The site on glutamyl-tRNA amidotransferase considered here is a largely helical surface where exposed phenylalanine, leucine and methionine lie among charged and amide side chains. A binder must cover the nonpolar groups while accommodating their polar neighbors. All structures and binding effects described here are computed, not measured.

Target sequence: MTTKSDLEKDIIESMKAKDQLRLNALRFLKNAIQLVEKNDLSELDEDGVQKVVAKQVKDRKESIRMFTEGDRPDLVKKETAELSIIEKYLPPQMTHEDLKAIVEESIATLNASSAQDKGKVIGHVMKQVQGAADGAMVSQIVNQILIN

Starting minibinder: DEIWDILDFLSYMVHQLRRALVKVRKAMPEDEYNALDKQLSVAEKILDKLEAMGELDDSQKAELEEIKEALAKIRKDLEEAAEEQRRRRRRRQ

In silico complex, binder last:
Amino acid sequence: MTTKSDLEKDIIESMKAKDQLRLNALRFLKNAIQLVEKNDLSELDEDGVQKVVAKQVKDRKESIRMFTEGDRPDLVKKETAELSIIEKYLPPQMTHEDLKAIVEESIATLNASSAQDKGKVIGHVMKQVQGAADGAMVSQIVNQILIN
Amino acid sequence: DEIWDILDFLSYMVHQLRRALVKVRKAMPEDEYNALDKQLSVAEKILDKLEAMGELDDSQKAELEEIKEALAKIRKDLEEAAEEQRRRRRRRQ
């Protein structure tokens, strides 16, 4: 089953259960997917859908930070609850150890040895992980290994 | 499903308005306040048109009520922010 089909099923179930919080979060995610498809004039495949999910998770975390700084704990609570719902649709996330192993393999494959190779290594790693790891975390690990 | 498309758009606008309101309250620039007020007015007009249609199922009605409450709260918060800005300007005269 695909992420899109799971999302559609879960929306219907949320309507039947009268779970308004869940329904709101899931429909917002569906709309984000549809907006990208309208802009691209094509349907997203599974990888494209998962990238939208990852972007939505990132945007929600940013909103939580903004509402925290703006002293809006009511909105922080709402955003946090919705974030936990949409995180279900993220691809399985790699552990730090798994990611470190991939970074080490990429460094070896590219024969990378210095800070000048950082971008090349990060690019190679990001292509392999395909949304299963945070780009900031990848960059941090690459820095730790290549730069010290 | 045209009704759900409208509800989804309003939900998106609510999310954007909430984020923009935090920014406006922090700095309170008049041009950003006016842009936010205009955007809120558009959302309120869309809500009014949808409410007048009267052909919503139970799930759509629940969503409509949540959006209605959210827009009313955003309107109240925006008016409070504008009043705070006016008081700050008067006290500095």
């Amino acid at each position: 089953m695909t992420t899109k089909s799971d999302l559609e099923k879960d929306i219907i179930e949320s309507m039947k259960a009268k779970d308004q919080l869940r329904l709101n979060a899931l429909r917002f995610l569906k709309n984000a997917i549809q907006l990208v498809e309208k802009n691209d004039l094509s349907e997203l495949d599974e990888d494209g859908v998962q990238k939208v999910v990852a972007k939505q998770v990132k945007d929600r975390k940013e909103s939580i930070r903004m509402f925290t700084e703006g002293d809006r704990p009511d909105l922080v609570k709402k955003e946090t609850a919705e974030l936990s719902i949409i995180e279900k649709y993220l691809p399985p996330q790699m552990t730090h150890e798994d990611l470190k192993a991939i970074v080490e393999e990429s460094i070896a494959t590219l024969n990378a040895s210095s800070a000048q190779d950082k971008g090349k290594v990060i690019g190679h790693v990001m292509k392999q992980v395909q949304g299963a790891a945070d780009g900031a975390m990848v960059s941090q690990i690459v820095n730790q290994i290549l730069i010290n | 499903d045209e009704i759900w498309d409208i509800l989804d758009f309003l939900s998106y606008m609510v999310h954007q308005l909430r984020r923009a309101l935090v920014k406006v309250r922090k700095a309170m620039p008049e041009d950003e306040y006016n842009a936010l007020d205009k955007q809120l007015s558009v959302a309120e007009k869309i809500l009014d048109k949808l409410e007048a249609m009267g052909e919503l199922d139970d799930s759509q009605k629940a969503e409509l009520e949540e959006i209605k409450e959210a827009l009313a709260k955003i309107r109240k918060d925006l008016e409070e922010a504008a009043e705070e800005q006016r008081r700050r300007r008067r006290r500095r005269q």

The binder meets the target through its first and third helices. Each candidate introduces mutations into the incumbent, the best binder up to that point, and is compared with it.

When W4Y/A62K is modeled, the complex is strongly destabilized. Binder W4, in helix 1, rests against target M15 and R27, while A62, in helix 3, grazes target Q20. The candidate has no reliable placement. Either the smaller ring or the long, charged lysine could be responsible.

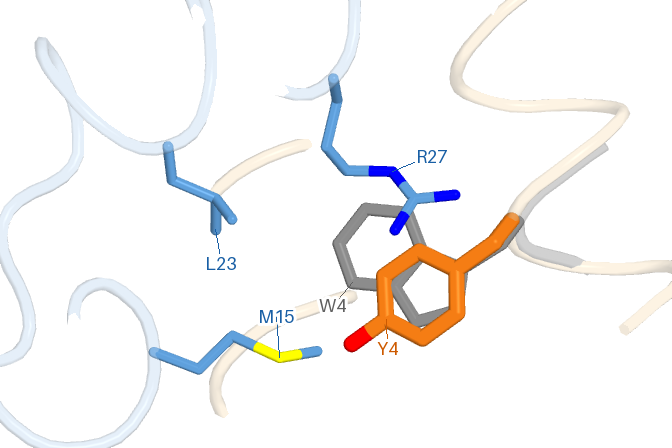
W4Y overlaid on the incumbent's pose near target M15, L23 and R27, with the old side chain gray, the new one orange and target residues blue. These views use one predicted model apiece and draw its polar contacts as dashes; the discussion ignores those that don't recur across predictions.

The R18F change is predicted to hurt binding severely. In helix 1, binder R18 lies along target F67, L75 and K78. Phenylalanine would remove the like-charge pairing with K78, yet no credible complex emerges. A rigid ring may fit poorly where a flexible chain lay.

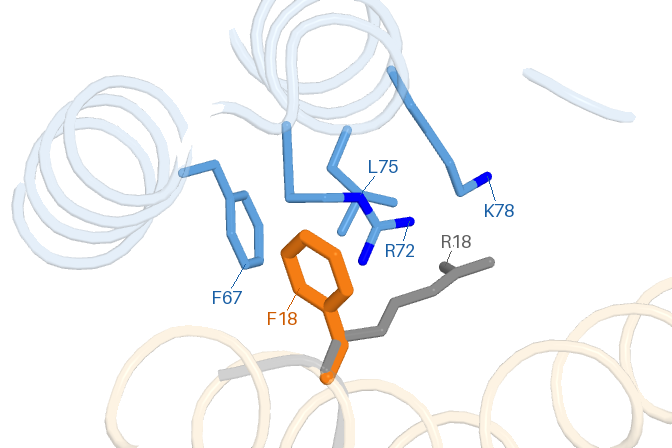
R18F overlaid on the incumbent's pose near target F67, R72, L75 and K78.

Against the incumbent, R18Y is also expected to bind far more weakly. Adding a hydroxyl to the ring does not restore a dependable pose, which suggests that the space beside target F67 and L75 is ill suited to aromatic side chains.

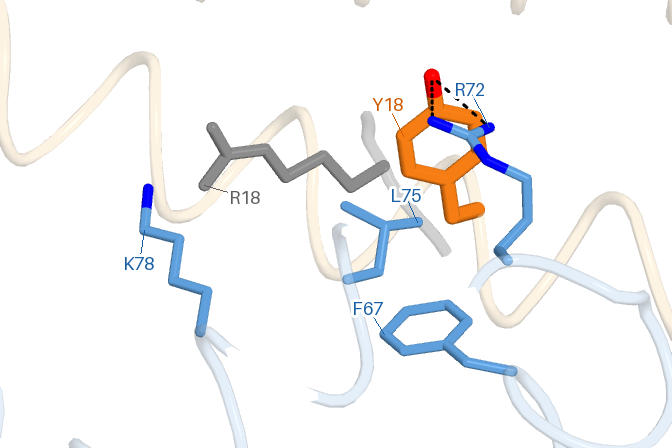
R18Y with target F67, R72, L75 and K78.

With E66S/D77I, predicted affinity falls sharply. In helix 3, binder E66 contacts target Q20 and hydrogen-bonds to N24, and binder D77 forms a salt bridge with target R72. Serine has less reach and isoleucine cannot pair with a charge, but the candidate's position is unresolved and the two effects cannot be separated.

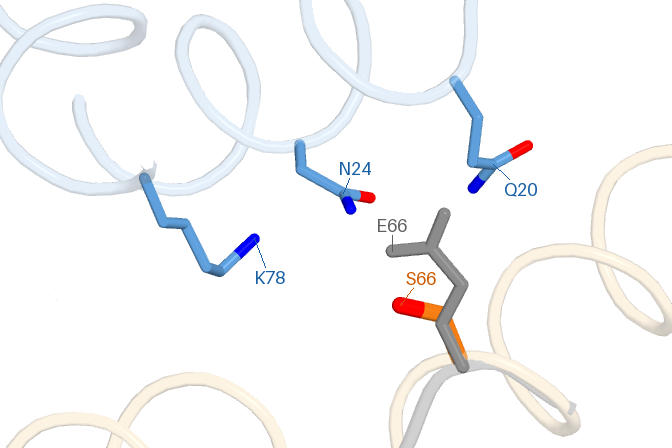
E66S overlaid on the incumbent's pose near target Q20, N24 and K78.

For D8E/E66D, the computed verdict is much weaker binding. Binder D8, in helix 1, forms a salt bridge with target R27 and touches N31. Both mutations conserve charge, one lengthening an acid and the other shortening one, yet the candidate cannot be placed with confidence. Side-chain reach apparently matters at one or both positions.

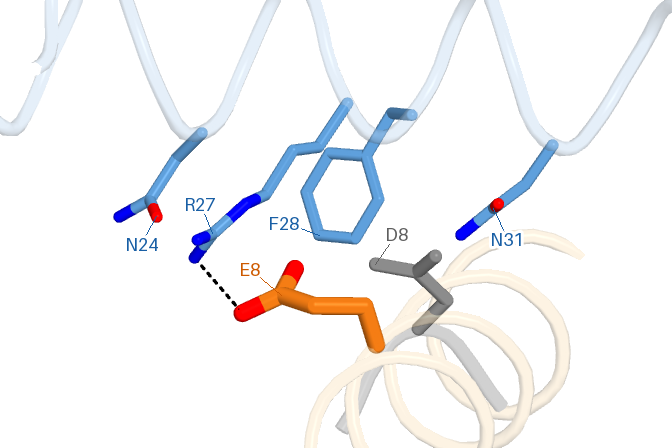
D8E with target N24, R27, F28 and N31.

Modeling E66K alone greatly destabilizes the complex, leaving no trustworthy pose. Lysine cannot accept a hydrogen bond from target N24 as glutamate can, and it brings positive charge near target K78. Either feature could explain the loss.

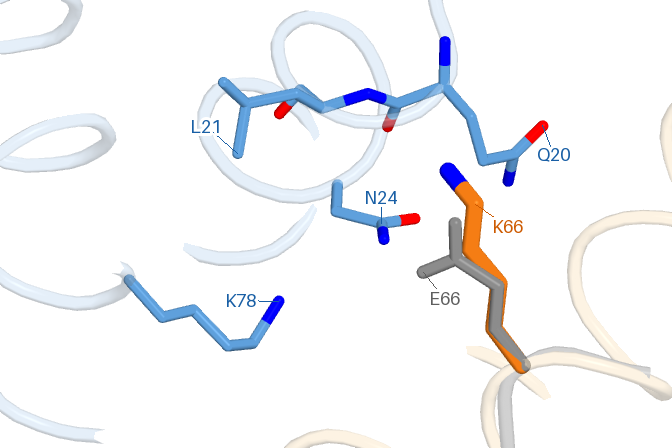
E66K overlaid on the incumbent's pose near target Q20, L21, N24 and K78.

The Y12E/E66D change is predicted to be roughly neutral, so the incumbent stays. In helix 1, binder E12 contacts target F28 as the tyrosine did. Binder D66 loses the hydrogen bond to target N24 and only skims Q20, while binder W4 gains contact with target L23 and binder A62 settles against target Q20. Since E66D is tolerated here, D8E becomes the likelier cause of the D8E/E66D result.

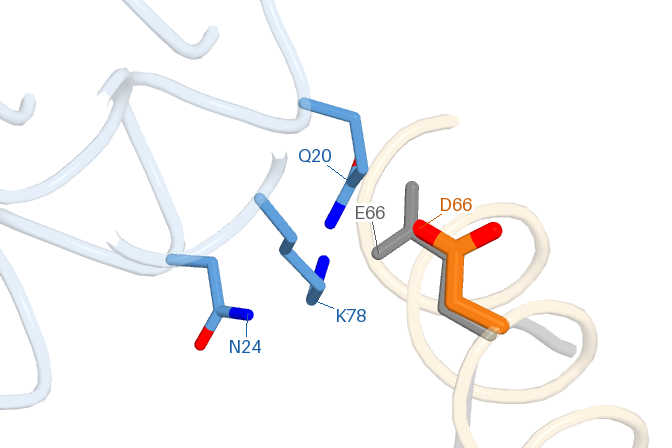
E66D with target Q20, N24 and K78.

Relative to the incumbent, E55G is expected to bind more tightly, and it is carried forward. Position 55 lies in a binder loop and makes no persistent target contact as either residue, so the contacts do not explain the gain. Glycine may ease the turn into helix 3.

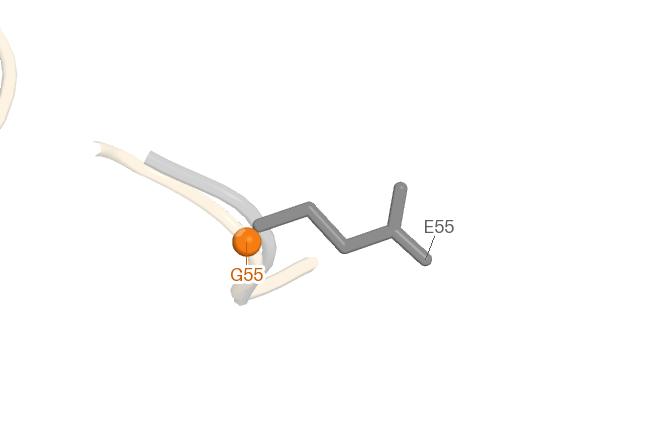
E55G, with no target residue close enough to be drawn.

With E63R/E66Q, predicted affinity drops steeply. In the incumbent, binder E63 of helix 3 hydrogen-bonds to target Q20, and binder E66 both hydrogen-bonds to target N24 and forms a salt bridge with K78. Glutamine cannot keep that bridge, and arginine reverses a nearby charge. No convincing pose remains to distinguish their contributions.

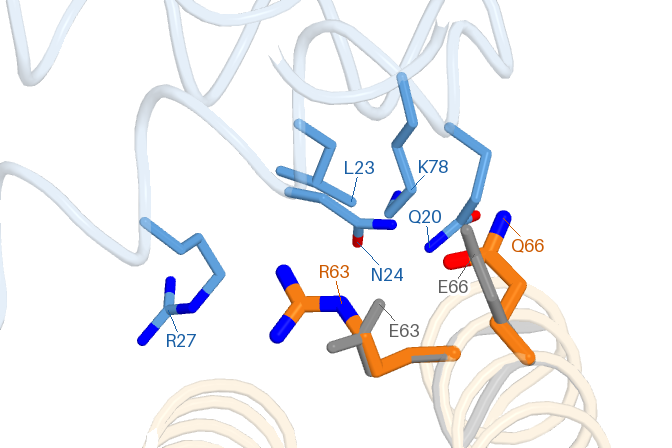
E63R/E66Q overlaid on the incumbent's pose near target Q20, L23, N24, R27 and K78.

For R18E/E63R, the computed verdict is improved binding, and both mutations are retained. Binder E18 keeps the contacts with target F67 and L75 and replaces the like-charge pairing with a salt bridge to K78. Binder R63 leaves target Q20 to lie against N24 and hydrogen-bond to it. Binder H15 gains a hydrogen bond to target E79, while binder S59 parts from target M15. The new charge pairing is a plausible benefit, though neither mutation is isolated. Tolerance of R63 here points toward E66Q as the preceding candidate's liability.

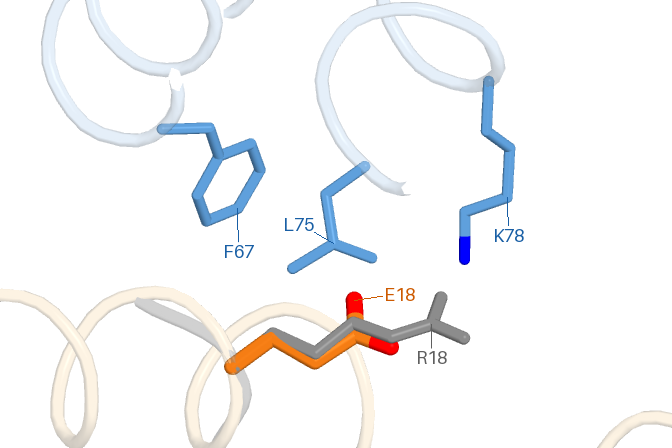
R18E with target F67, L75 and K78.

When E18K/R25Y is modeled, the complex is heavily destabilized and the binder shifts. Binder K18 loses contact with target F67 and L75 and places a like charge beside K78. At binder position 25, also in helix 1, tyrosine loses arginine's slight contact with target G70 and D71. Repulsion at position 18 is a reasonable inference, although R25Y may contribute.

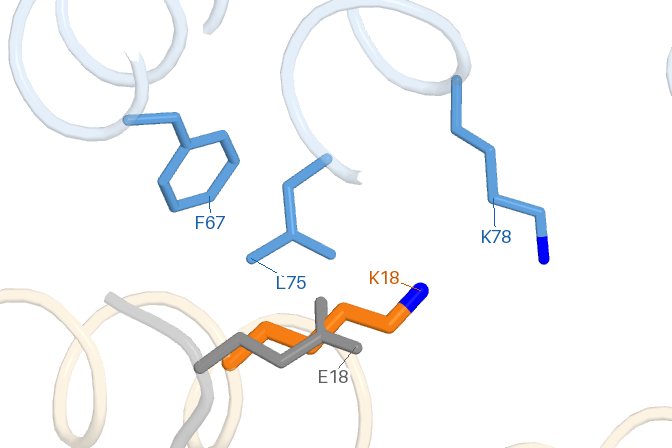
E18K with target F67, L75 and K78.

The S11F change is predicted to hurt binding greatly. Binder S11, in helix 1, only brushes target F28, whereas phenylalanine presses against both F28 and N24. Binder W4 regains target M15, but binder R63 loses its close fit against target N24 and approaches the like-charged R27. The ring probably crowds its neighbors, offsetting the added contact.

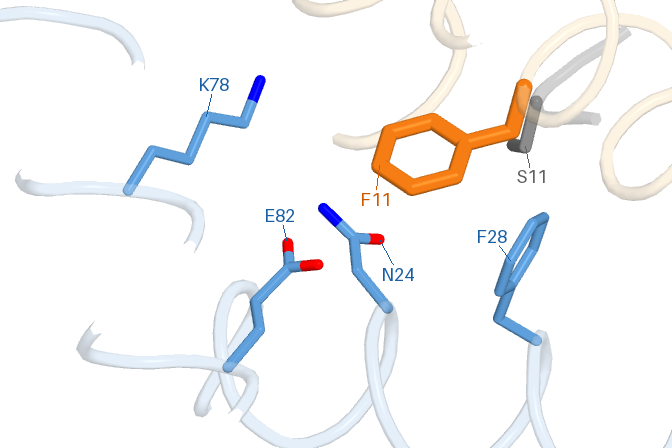
S11F with target N24, F28, K78 and E82.

Compared with the incumbent, D8N is expected to bind far more weakly. Asparagine still touches target N31 but loses both the contact and the salt bridge with R27. The more distant bridge from binder E18 to target K78 also disappears. Because the two side chains are nearly the same size, the negative charge appears to be the important feature.

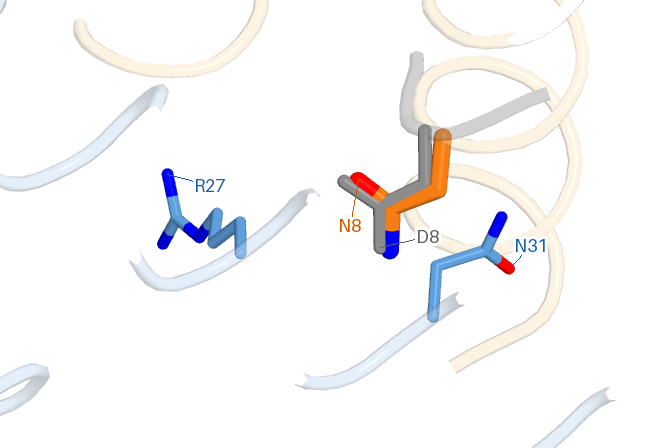
D8N with target R27 and N31.

With W4T, predicted affinity declines drastically, and the binder finds no dependable position. The tryptophan spans target L23 and R27, offering a broad face to both leucine and arginine. Threonine is presumably too small to cover them.

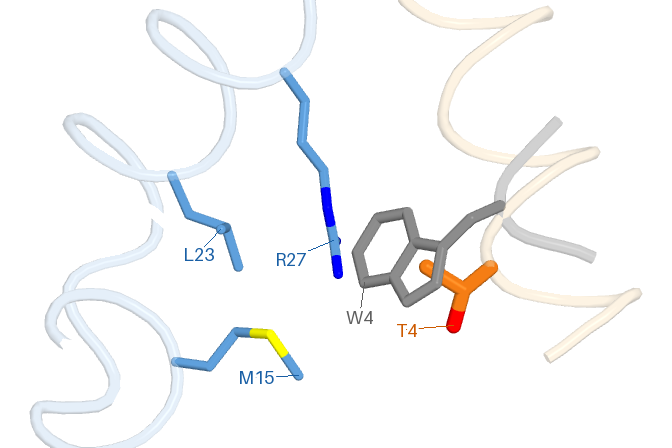
W4T with target M15, L23 and R27.

For Y12V/L50A, the computed verdict is improved binding, and the candidate becomes the incumbent. Binder Y12 only skirts target F28 and N31 by this stage, whereas the compact, nonpolar valine sits against F28. Binder position 50, in helix 2, has no lasting target contact before or after. Binder S59 gains a backbone hydrogen bond to target Q20, although binder R63 nears target R27. A closer fit at F28 may help, but an indirect effect of L50A cannot be excluded.

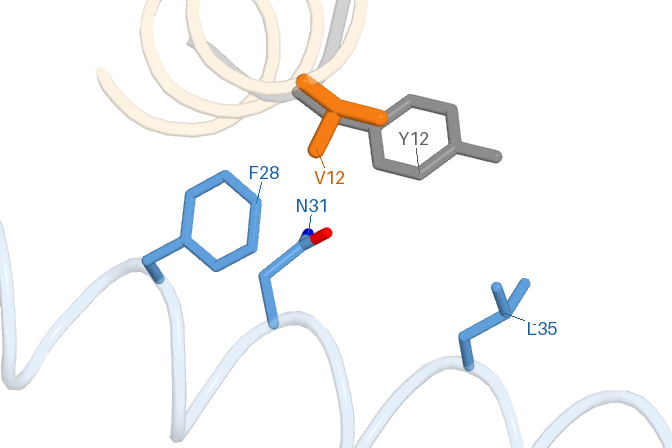
Y12V with target F28, N31 and L35.

The best design overall carries Y12V/R18E/L50A/E55G/E63R. It is predicted to bind far better than the starting design, with a confidently modeled interface.

Final minibinder: DEIWDILDFLSVMVHQLERALVKVRKAMPEDEYNALDKQLSVAEKILDKAEAMGGLDDSQKARLEEIKEALAKIRKDLEEAAEEQRRRRRRRQ

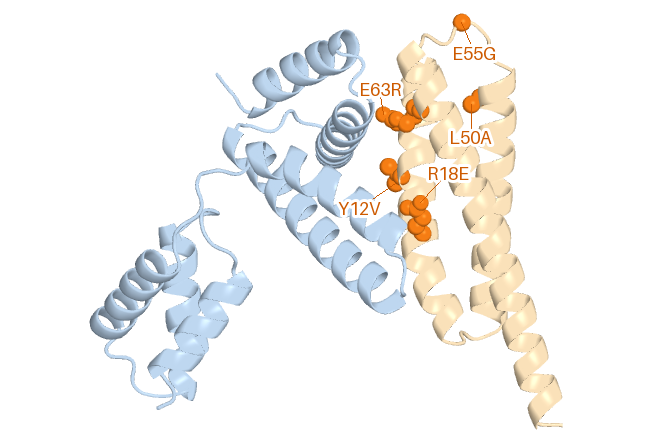
The final complex, with the target pale blue, the binder pale orange and side chains that differ from the start as orange spheres.

On binder helix 1, the predictions favor tryptophan at position 4 over target L23 and R27, aspartate at 8 paired with target R27, and a small residue at 11. Valine at 12 and histidine at 15 cover target F28, with the histidine also hydrogen-bonding to target E79. Glutamate suits position 18 beside target F67 and L75, although its bridge to K78 is absent from the final model. Binder R19 and V22, never varied, also cover target F67.

On helix 3, the favored design has arginine at 63 and an acid at 66, both hydrogen-bonded to target N24, with binder D58 and D77 pairing with target K18 and R72. Glycine is preferred at loop position 55. The predictions argue against shrinking binder W4, neutralizing D8, placing rings at 11 or 18, and putting lysine at 66. Lengthening D8, neutralizing E66 and introducing lysine at 18 also appear unfavorable, though each is seen only alongside another mutation.